# Sequence variants of a minibinder against ribosome-binding factor A

The target was ribosome-binding factor A from Bacteroidota.

Target sequence: MQEGKRQKQVAGLIQEEVNDVFRRLGMSMMDGGMVSVSSVKITPDLLEARIYLSFFQVADPKATMKKINERAWEIKRDLAARIKTQVRRMPELRFFYDDTLDHVFKMENIFDQIKKDDEAREQGEGTNEEGEKENT

Starting binder sequence: HPGLSLEEQADIALDAFFTAYLLEKNGFLSEEEAYNLAKDVLRELGLEDLLERFEKHGLTPENFKVSLKESPYTRKIFDIVMKKFEEQQ

Predicted starting complex, target first:
């Protein structure tokens, strides 16, 4: 219980701060696309933070991940400066490719309704030249 | 829009809103700003009728999140949205 709460608090802190670090370092827009922090997971001992990155419109995520890893020292430096008063020890950072993005279904649900409305209208009108005959 | 099916128009709309959503998620824009950016792009692309239908069915700045579903238009729409975003900065 206390272990899980502390992990969530630290993971949430790191996720917000590392998102800002990526944006300020210009790493949110790399290689013609966008790099997003999908999630942060931290080990129970708080010594390792696993940062999951999603890539959108980036042709070669491996190459972009390599660039991010080559600049990991900048990320660690800036993150450490932001969180040093809130954690006893700066966790080691590990970056992972996450090929999934957040899923939100509101627009898809709306489009399904639009399609259903259009299909109902087409069926109710009759097809081809017959749709105009029914009342006049 | 001439020459585009409703499904193709929806693909374009979803691509625009997804890109705008990522700008909001990464902290570049507020919800309202991202929503308006996507709407401006759709208006410029001649998709205002479909946009109006989405809004009549309850699309708002607070709920416009969309799943990624790549289409043949995804890269081009990404570039259009990003260019418009940059012009507004």
């Amino acid at each position: 219980m206390q272990e899980g709460k502390r992990q969530k608090q630290v993971a949430g802190l790191i996720q917000e701060e590392v998102n800002d670090v990526f944006r300020r370092l210009g790493m949110s827009m790399m290689d013609g696309g966008m790099v997003s922090v999908s999630s942060v997971k931290i080990t129970p001992d708080l010594l390792e933070a696993r940062i999951y990155l999603s890539f959108f419109q980036v042709a070669d995520p491996k190459a972009t991940m390599k660039k991010i890893n080559e600049r990991a020292w900048e990320i660690k430096r800036d993150l450490a400066a932001r969180i040093k008063t809130q954690v006893r020890r700066m966790p080691e950072l590990r970056f992972f490719y996450d090929d999934t993005l957040d899923h939100v279904f509101k627009m898809e649900n709306i489009f399904d309704q639009i399609k259903k409305d259009d299909e109902a209208r087409e069926q109710g009108e009759g097809t081809n030249e017959e749709g105009e005959k029914e009342n006049t | 829009h001439p020459g585009l099916s409703l499904e193709e128009q929806a693909d374009i709309a979803l691509d625009a809103f997804f890109t705008a959503y990522l700008l909001e998620k990464n902290g570049f824009l507020s919800e309202e700003e991202a929503y308006n950016l996507a709407k401006d792009v759709l208006r410029e692309l001649g998709l205002e009728d479909l946009l109006e239908r989405f809004e009549k069915h309850g699309l708002t700045p607070e709920n416009f999140k969309v799943s990624l579903k790549e289409s043949p238009y995804t890269r081009k729409i990404f570039d259009i949205v990003m260019k418009k975003f940059e012009e507004q900065q």

All structures and effects of mutations described here were computed predictions rather than measurements.

## 1. Mutant F28→R

The F28→R variant, modelled in complex with the target, was seemingly a weaker binder. In a binder loop, F28 had rested against target R23, S28 and M29, whereas the mutant could not be placed reliably. Arginine may have been unsuitable because it removed a nonpolar ring and brought a positive charge near target R23. The starting design remained the parent sequence.

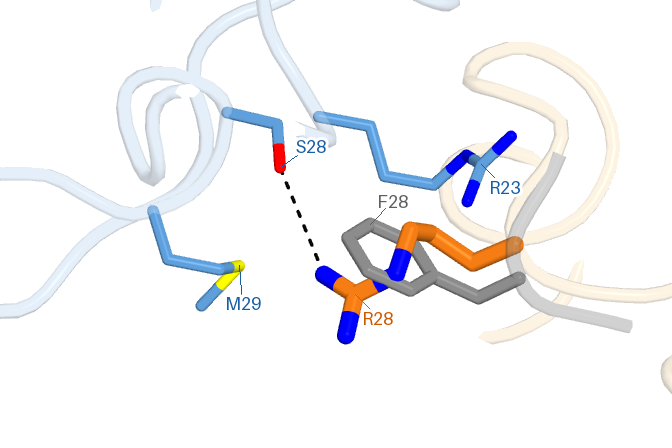
F28→R beside target R23, S28 and M29, with the old side chain in gray, the new one in orange and target residues in blue. Each close-up shows one of several predicted models, with close polar atoms joined by dashes; the text goes by what most predictions agree on, which may be fewer bonds.

## 2. Mutant F85→A

F85→A probably made little difference to predicted binding. F85, in binder helix 4, had touched target M29, and alanine made no consistent contact. The ring may have been dispensable because binder F28 and M82 also covered that methionine. The mutation was not retained.

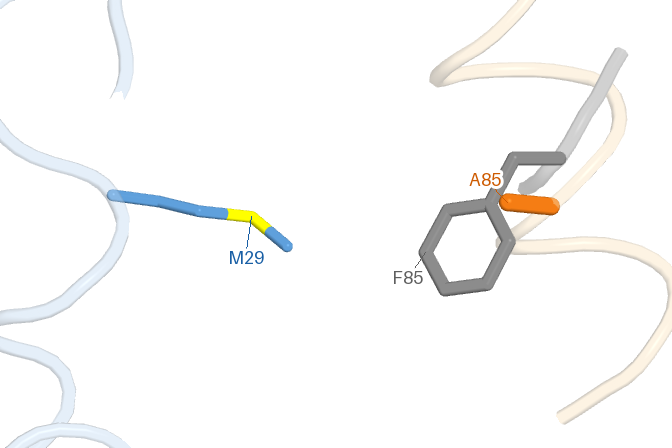
F85→A beside target M29.

## 3. Mutant F17→H

Our model suggested that F17→H enhanced recognition of the target. Both rings lay against target M107 from binder helix 1, so the local contact did not explain the result. Elsewhere, binder K65 gained backbone-to-backbone hydrogen bonds with target K106 and M107, which may have contributed. This mutant became the parent sequence.

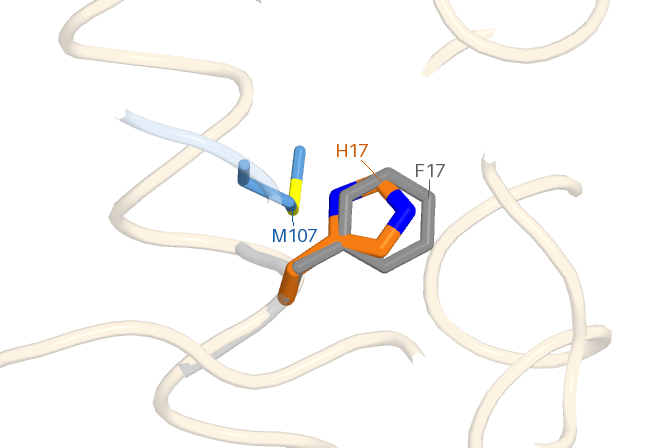
F17→H beside target M107.

## 4. Mutant F18→Y

The predicted change in binding for F18→Y was an increase. In binder helix 1, F18 had contacted target F56 and L101, while tyrosine contacted only F56. Its added hydroxyl made no evident hydrogen bond to the target, and binder K65 lost its backbone bond to target M107. The contacts therefore did not account for the gain. Y18 joined H17 in the parent sequence.

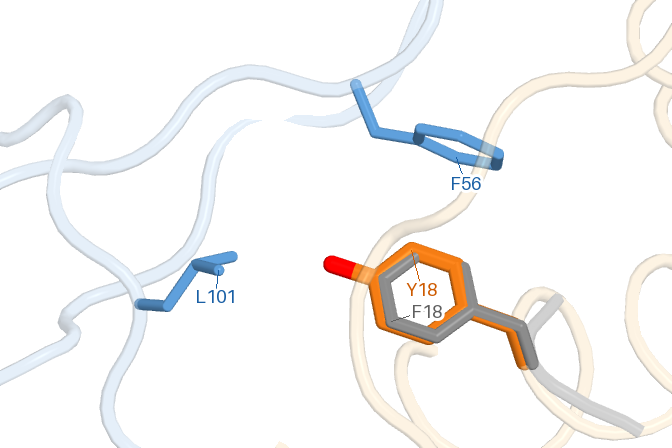
F18→Y with target F56 and L101.

## 5. Mutant F54→M

With F54→M, the binder was expected to bind about as tightly as the parent sequence. From binder helix 3, F54 had covered a nonpolar helical face formed by target M107, I110, F111 and I114. Methionine reached only I110 and F111. However, binder L6 shifted from target F111 to I114 and K115, and binder L14 exchanged target E108 for F111. This repacking may have compensated for the missing ring. F54 was kept.

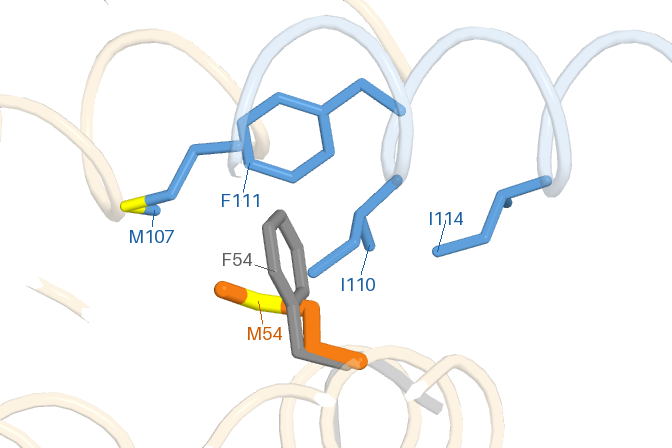
F54→M with target M107, I110, F111 and I114.

## 6. Mutant F78→L

Modelled in complex with the target, the F78→L variant appeared to be a weaker binder. F78, in binder helix 4, had spanned target G33, M34, F56 and Q57, but leucine retained only the last two. The backbone of binder G27 also lost a hydrogen bond to target R23. New contacts from binder E70, T74 and R75 to target Q57 apparently did not compensate, suggesting that this patch favored the reach of an aromatic ring. F78 was kept.

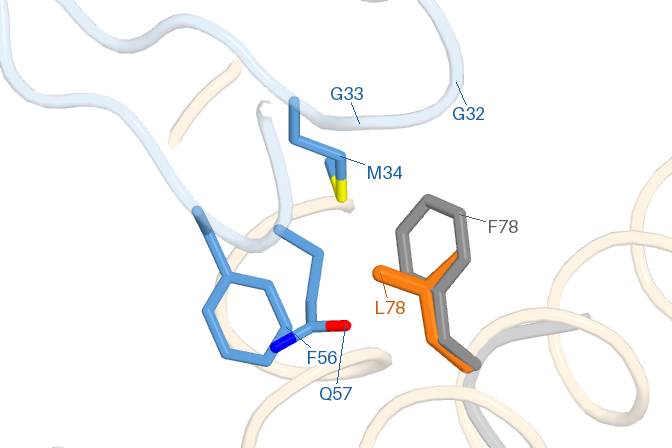
F78→L with target G32, G33, M34, F56 and Q57.

## 7. Mutant L59→F

L59→F probably left predicted binding about the same. At this binder loop position, leucine and phenylalanine both contacted target M107 and I110, so the larger side chain found no additional partner. Among other shifts, binder Y18 gained contact with target D102, while binder H17 lost target M107. The parent sequence was unchanged.

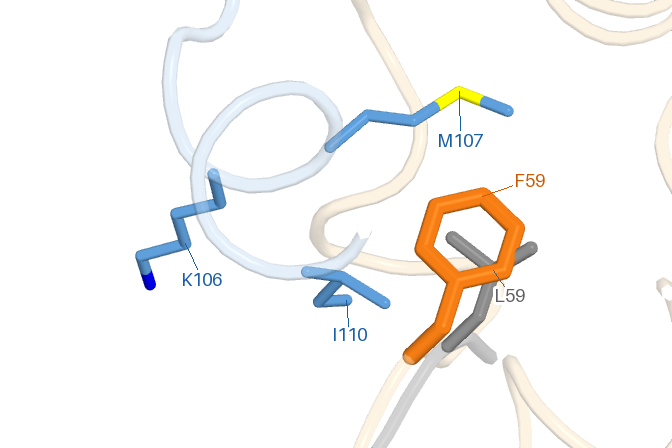
L59→F with target K106, M107 and I110.

## 8. Mutant L59→W

Our model suggested that L59→W had little effect on recognition of the target. Tryptophan preserved the loop's contact with target M107 but gave up the one leucine had made with I110. Binder Y21 gained a hydrogen bond to target D102, and binder H17 again lost target M107. Position 59 thus seemed to tolerate larger hydrophobic residues without benefiting from them. L59 was kept.

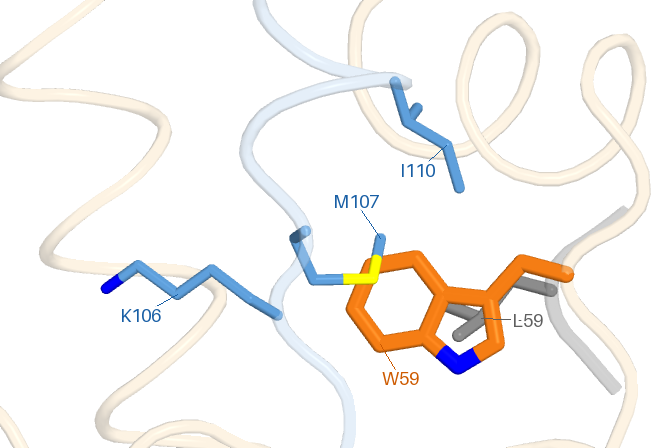
L59→W with target K106, M107 and I110.

## 9. Mutant K25→S

For K25→S, the computed effect was a decrease in binding. Position 25, in binder helix 1, formed a hydrogen bond to target N19 through its backbone both before and after the mutation. The contacts thus offered no explanation, although the length or positive charge of lysine may have mattered. The mutation was not carried forward.

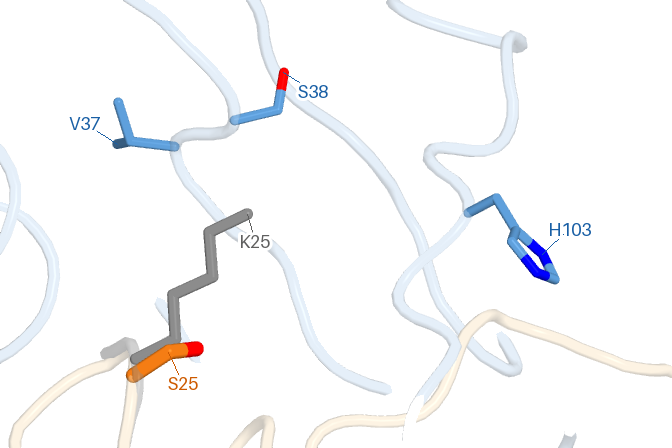
K25→S with target V37, S38 and H103.

## 10. Mutant H17→F

With the reversion H17→F, the binder was expected to bind about as tightly as before. Either ring contacted target M107 from helix 1. Target D102 gained a hydrogen bond from binder Y21 and a salt bridge from binder K25, while binder L68 gained target L101 and binder L14 lost target E108. The earlier advantage of histidine was not evident with Y18 present, so it may have depended on the surrounding sequence. H17 stayed in the parent sequence.

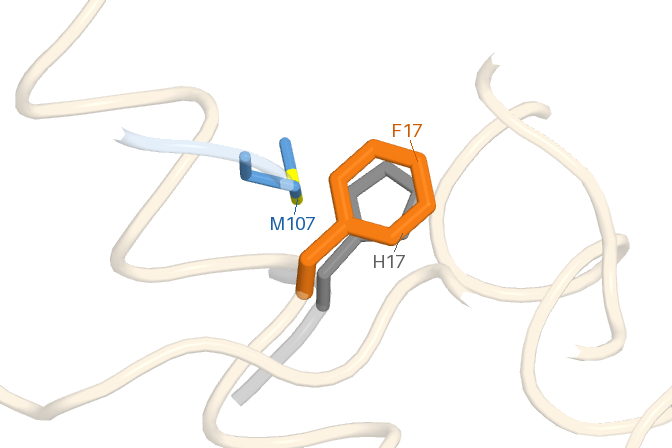
H17→F beside target M107.

## 11. Mutant F64→L

The F64→L variant was seemingly no different as a binder in the modelled complex. F64, in a binder loop, had only grazed target M107, whereas leucine settled against it. Binder K25 and L68 gained contacts with target S36 and L101, respectively, but binder L14 lost target E108 and binder G27 lost its bond to target R23. These changes may have offset one another. F64 was kept.

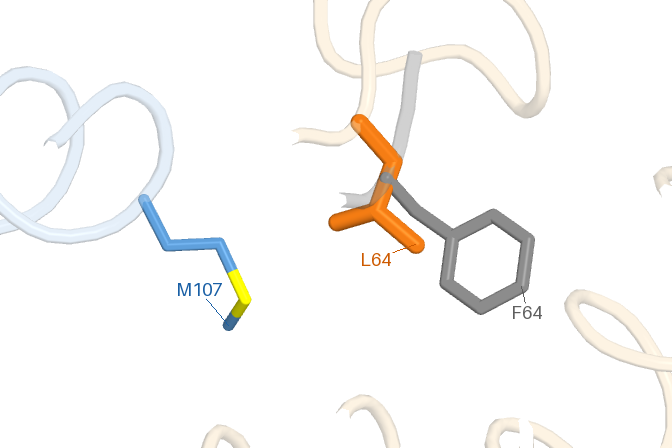
F64→L beside target M107.

## 12. Mutant E7→R

E7→R probably had little effect on predicted binding. Both residues lay against target F111 from binder helix 1. Tolerance of the charge reversal suggested that this contact relied on the aliphatic portion that both side chains share. Added contacts from binder K25 to target S36 and binder E70 to target Q57 brought no evident advantage. E7 was kept.

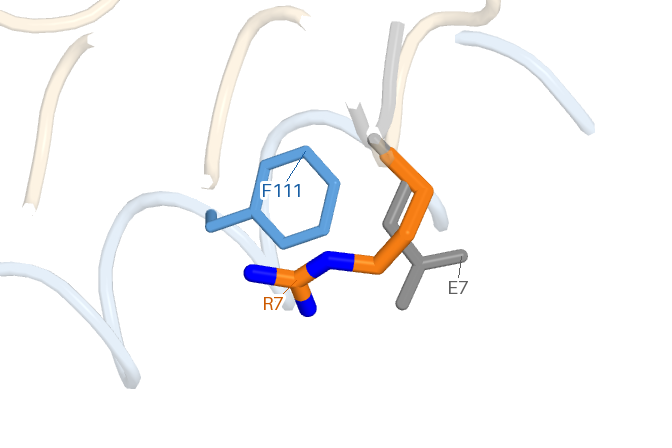
E7→R beside target F111.

## 13. Mutant K25→F

Our model suggested that K25→F hindered recognition of the target. The ring extended from helix 1 onto target strand residues S36 and V37, but the backbone hydrogen bond to target N19 disappeared, as did that from binder G27 to target R23. Neither the added packing nor the separation of like charges on binder R53 and target R121 seemed to make up for replacing lysine. K25 was kept.

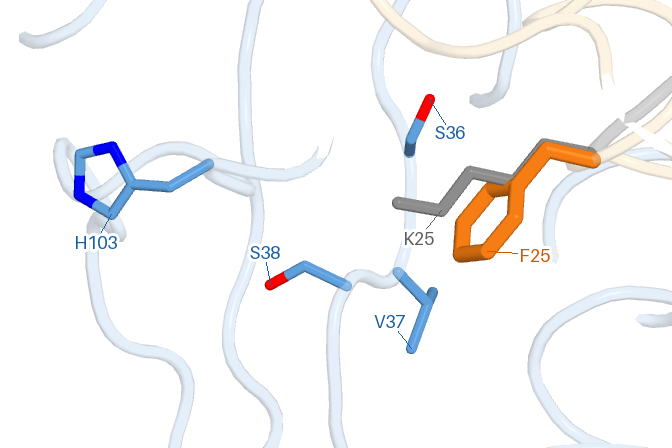
K25→F with target S36, V37, S38 and H103.

## 14. Mutant K25→N

The predicted change in binding for K25→N was a large decrease. Asparagine lost the backbone hydrogen bond to target N19 and only brushed N19, S36 and V37, although binder S67 gained a backbone bond to target E108. Loss of the N19 bond could not explain the whole series, because serine had preserved it and still fared worse. A preference for a long, positively charged side chain fitted all three replacements but remained an inference. K25 was again kept.

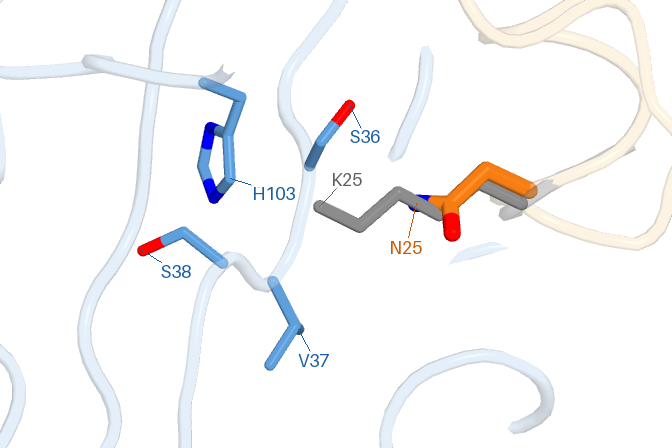
K25→N with target S36, V37, S38 and H103.

## 15. Mutant V66→Y

With V66→Y, the binder was expected to bind roughly as tightly as the parent sequence. V66, in a binder loop, had contacted target M107, whereas tyrosine merely skimmed target D102, H103, V104 and F105. Among other shifts, binder L6 gained target I114 and K115. The valine contact may have been expendable because several other binder residues surrounded target M107. The mutation was not retained.

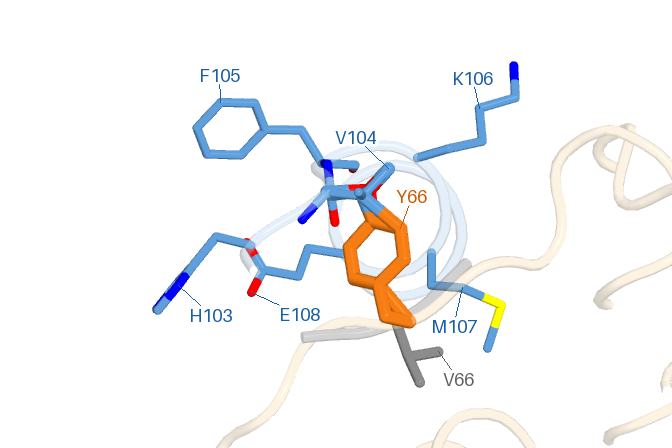
V66→Y with target residues H103 through E108.

## 16. Mutant Y18→V

The Y18→V variant, modelled with the target, was seemingly a stronger binder. Valine maintained the contact from helix 1 to target F56 without an aromatic ring. Binder K65 regained its backbone bond to target M107, the backbone of binder S67 bonded to target E108, and binder E70 bonded to target Q57, while binder G27 lost its bond to target R23. The change may have let the binder loop carrying K65, S67 and E70 settle more favorably. Smaller size alone was an insufficient explanation, since tyrosine had outperformed phenylalanine. This mutant became the parent sequence.

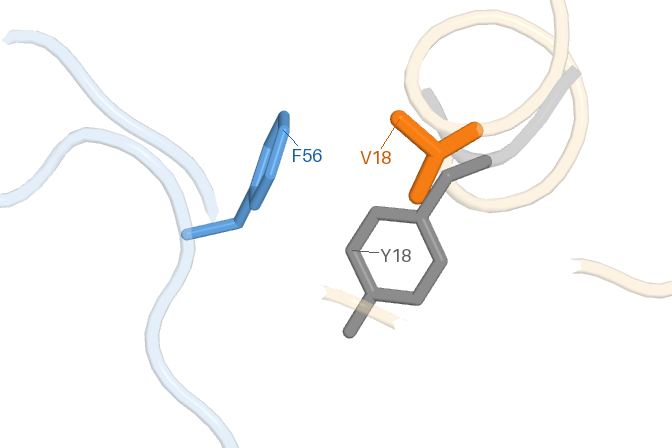
Y18→V beside target F56.

## 17. Mutant A10→I

A10→I probably impaired binding, and by a large margin in the prediction. Both residues touched target F111 from binder helix 1. With isoleucine, however, binder L6 and E7 lost that ring, and binder L14 lost target E108. The bulkier, branched side chain may have acted as a wedge where alanine had allowed the helices to approach closely. A10 was kept.

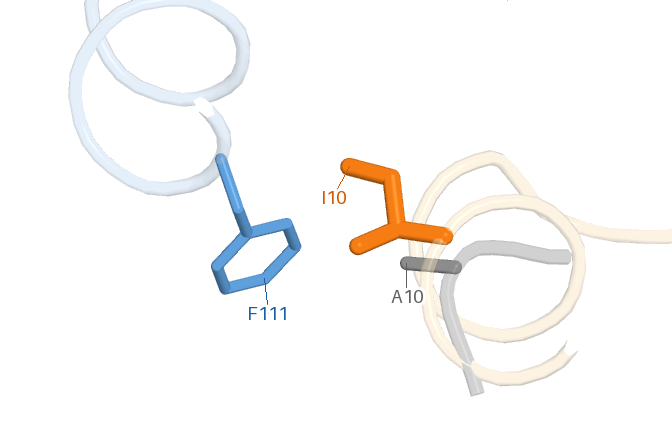
A10→I beside target F111.

## 18. Mutant R75→L

Our model suggested that R75→L greatly hindered recognition of the target. From binder helix 4, R75 had formed hydrogen bonds to the backbone of target G32 and Q57 and had lain against Q57. No dependable bound arrangement was obtained for the mutant. A leucine side chain cannot donate hydrogen bonds, so the mutation plausibly removed an anchor to two target loops. R75 was kept.

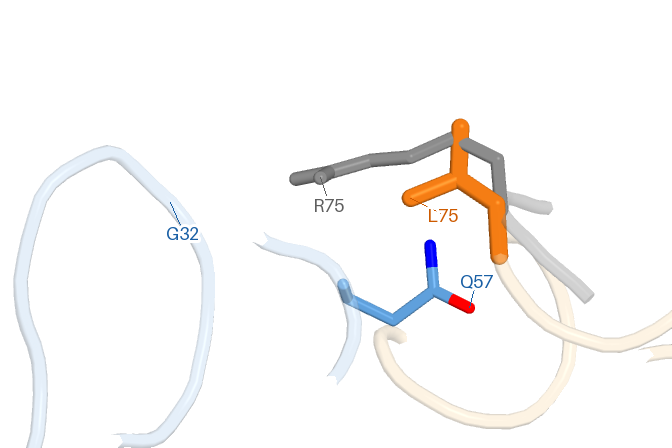
R75→L with target G32 and Q57.

## Final design and target preferences

The best design overall was mutant 16, which differed from the start by F17→H and F18→V. It ranked far above the starting design in predicted binding, and its interface was modelled with confidence.

Final binder sequence: HPGLSLEEQADIALDAHVTAYLLEKNGFLSEEEAYNLAKDVLRELGLEDLLERFEKHGLTPENFKVSLKESPYTRKIFDIVMKKFEEQQ

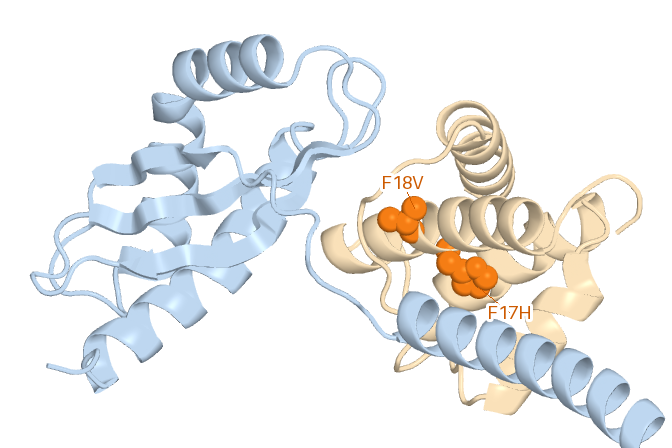
The final complex, with the target in pale blue, the binder in pale orange and side chains that differ from the start as orange spheres.

The predictions favored nonpolar coverage of two target regions. On the helical face bearing target M107, I110, F111 and I114, they preferred a small alanine at binder position 10 and accepted alternative hydrophobic residues at 54, 59 and 64. Across target M29, M34 and F56, they preferred aromatic rings at binder positions 28 and 78, with valine the best residue tried at 18. Histidine at binder position 17 helped in one background but was comparable to phenylalanine in another.

Among polar residues, the predictions favored arginine at binder position 75, within reach of the target backbone, and lysine at 25. The best model also had hydrogen bonds from binder N26 to target R23, V35 and S36, and from binder K65 and S67 to target K106 through E108. The changes they most disfavored were added bulk at binder position 10, a nonpolar replacement for R75 and asparagine at 25, followed by the other replacements of K25, a positive charge at 28 and a shorter aliphatic side chain at 78.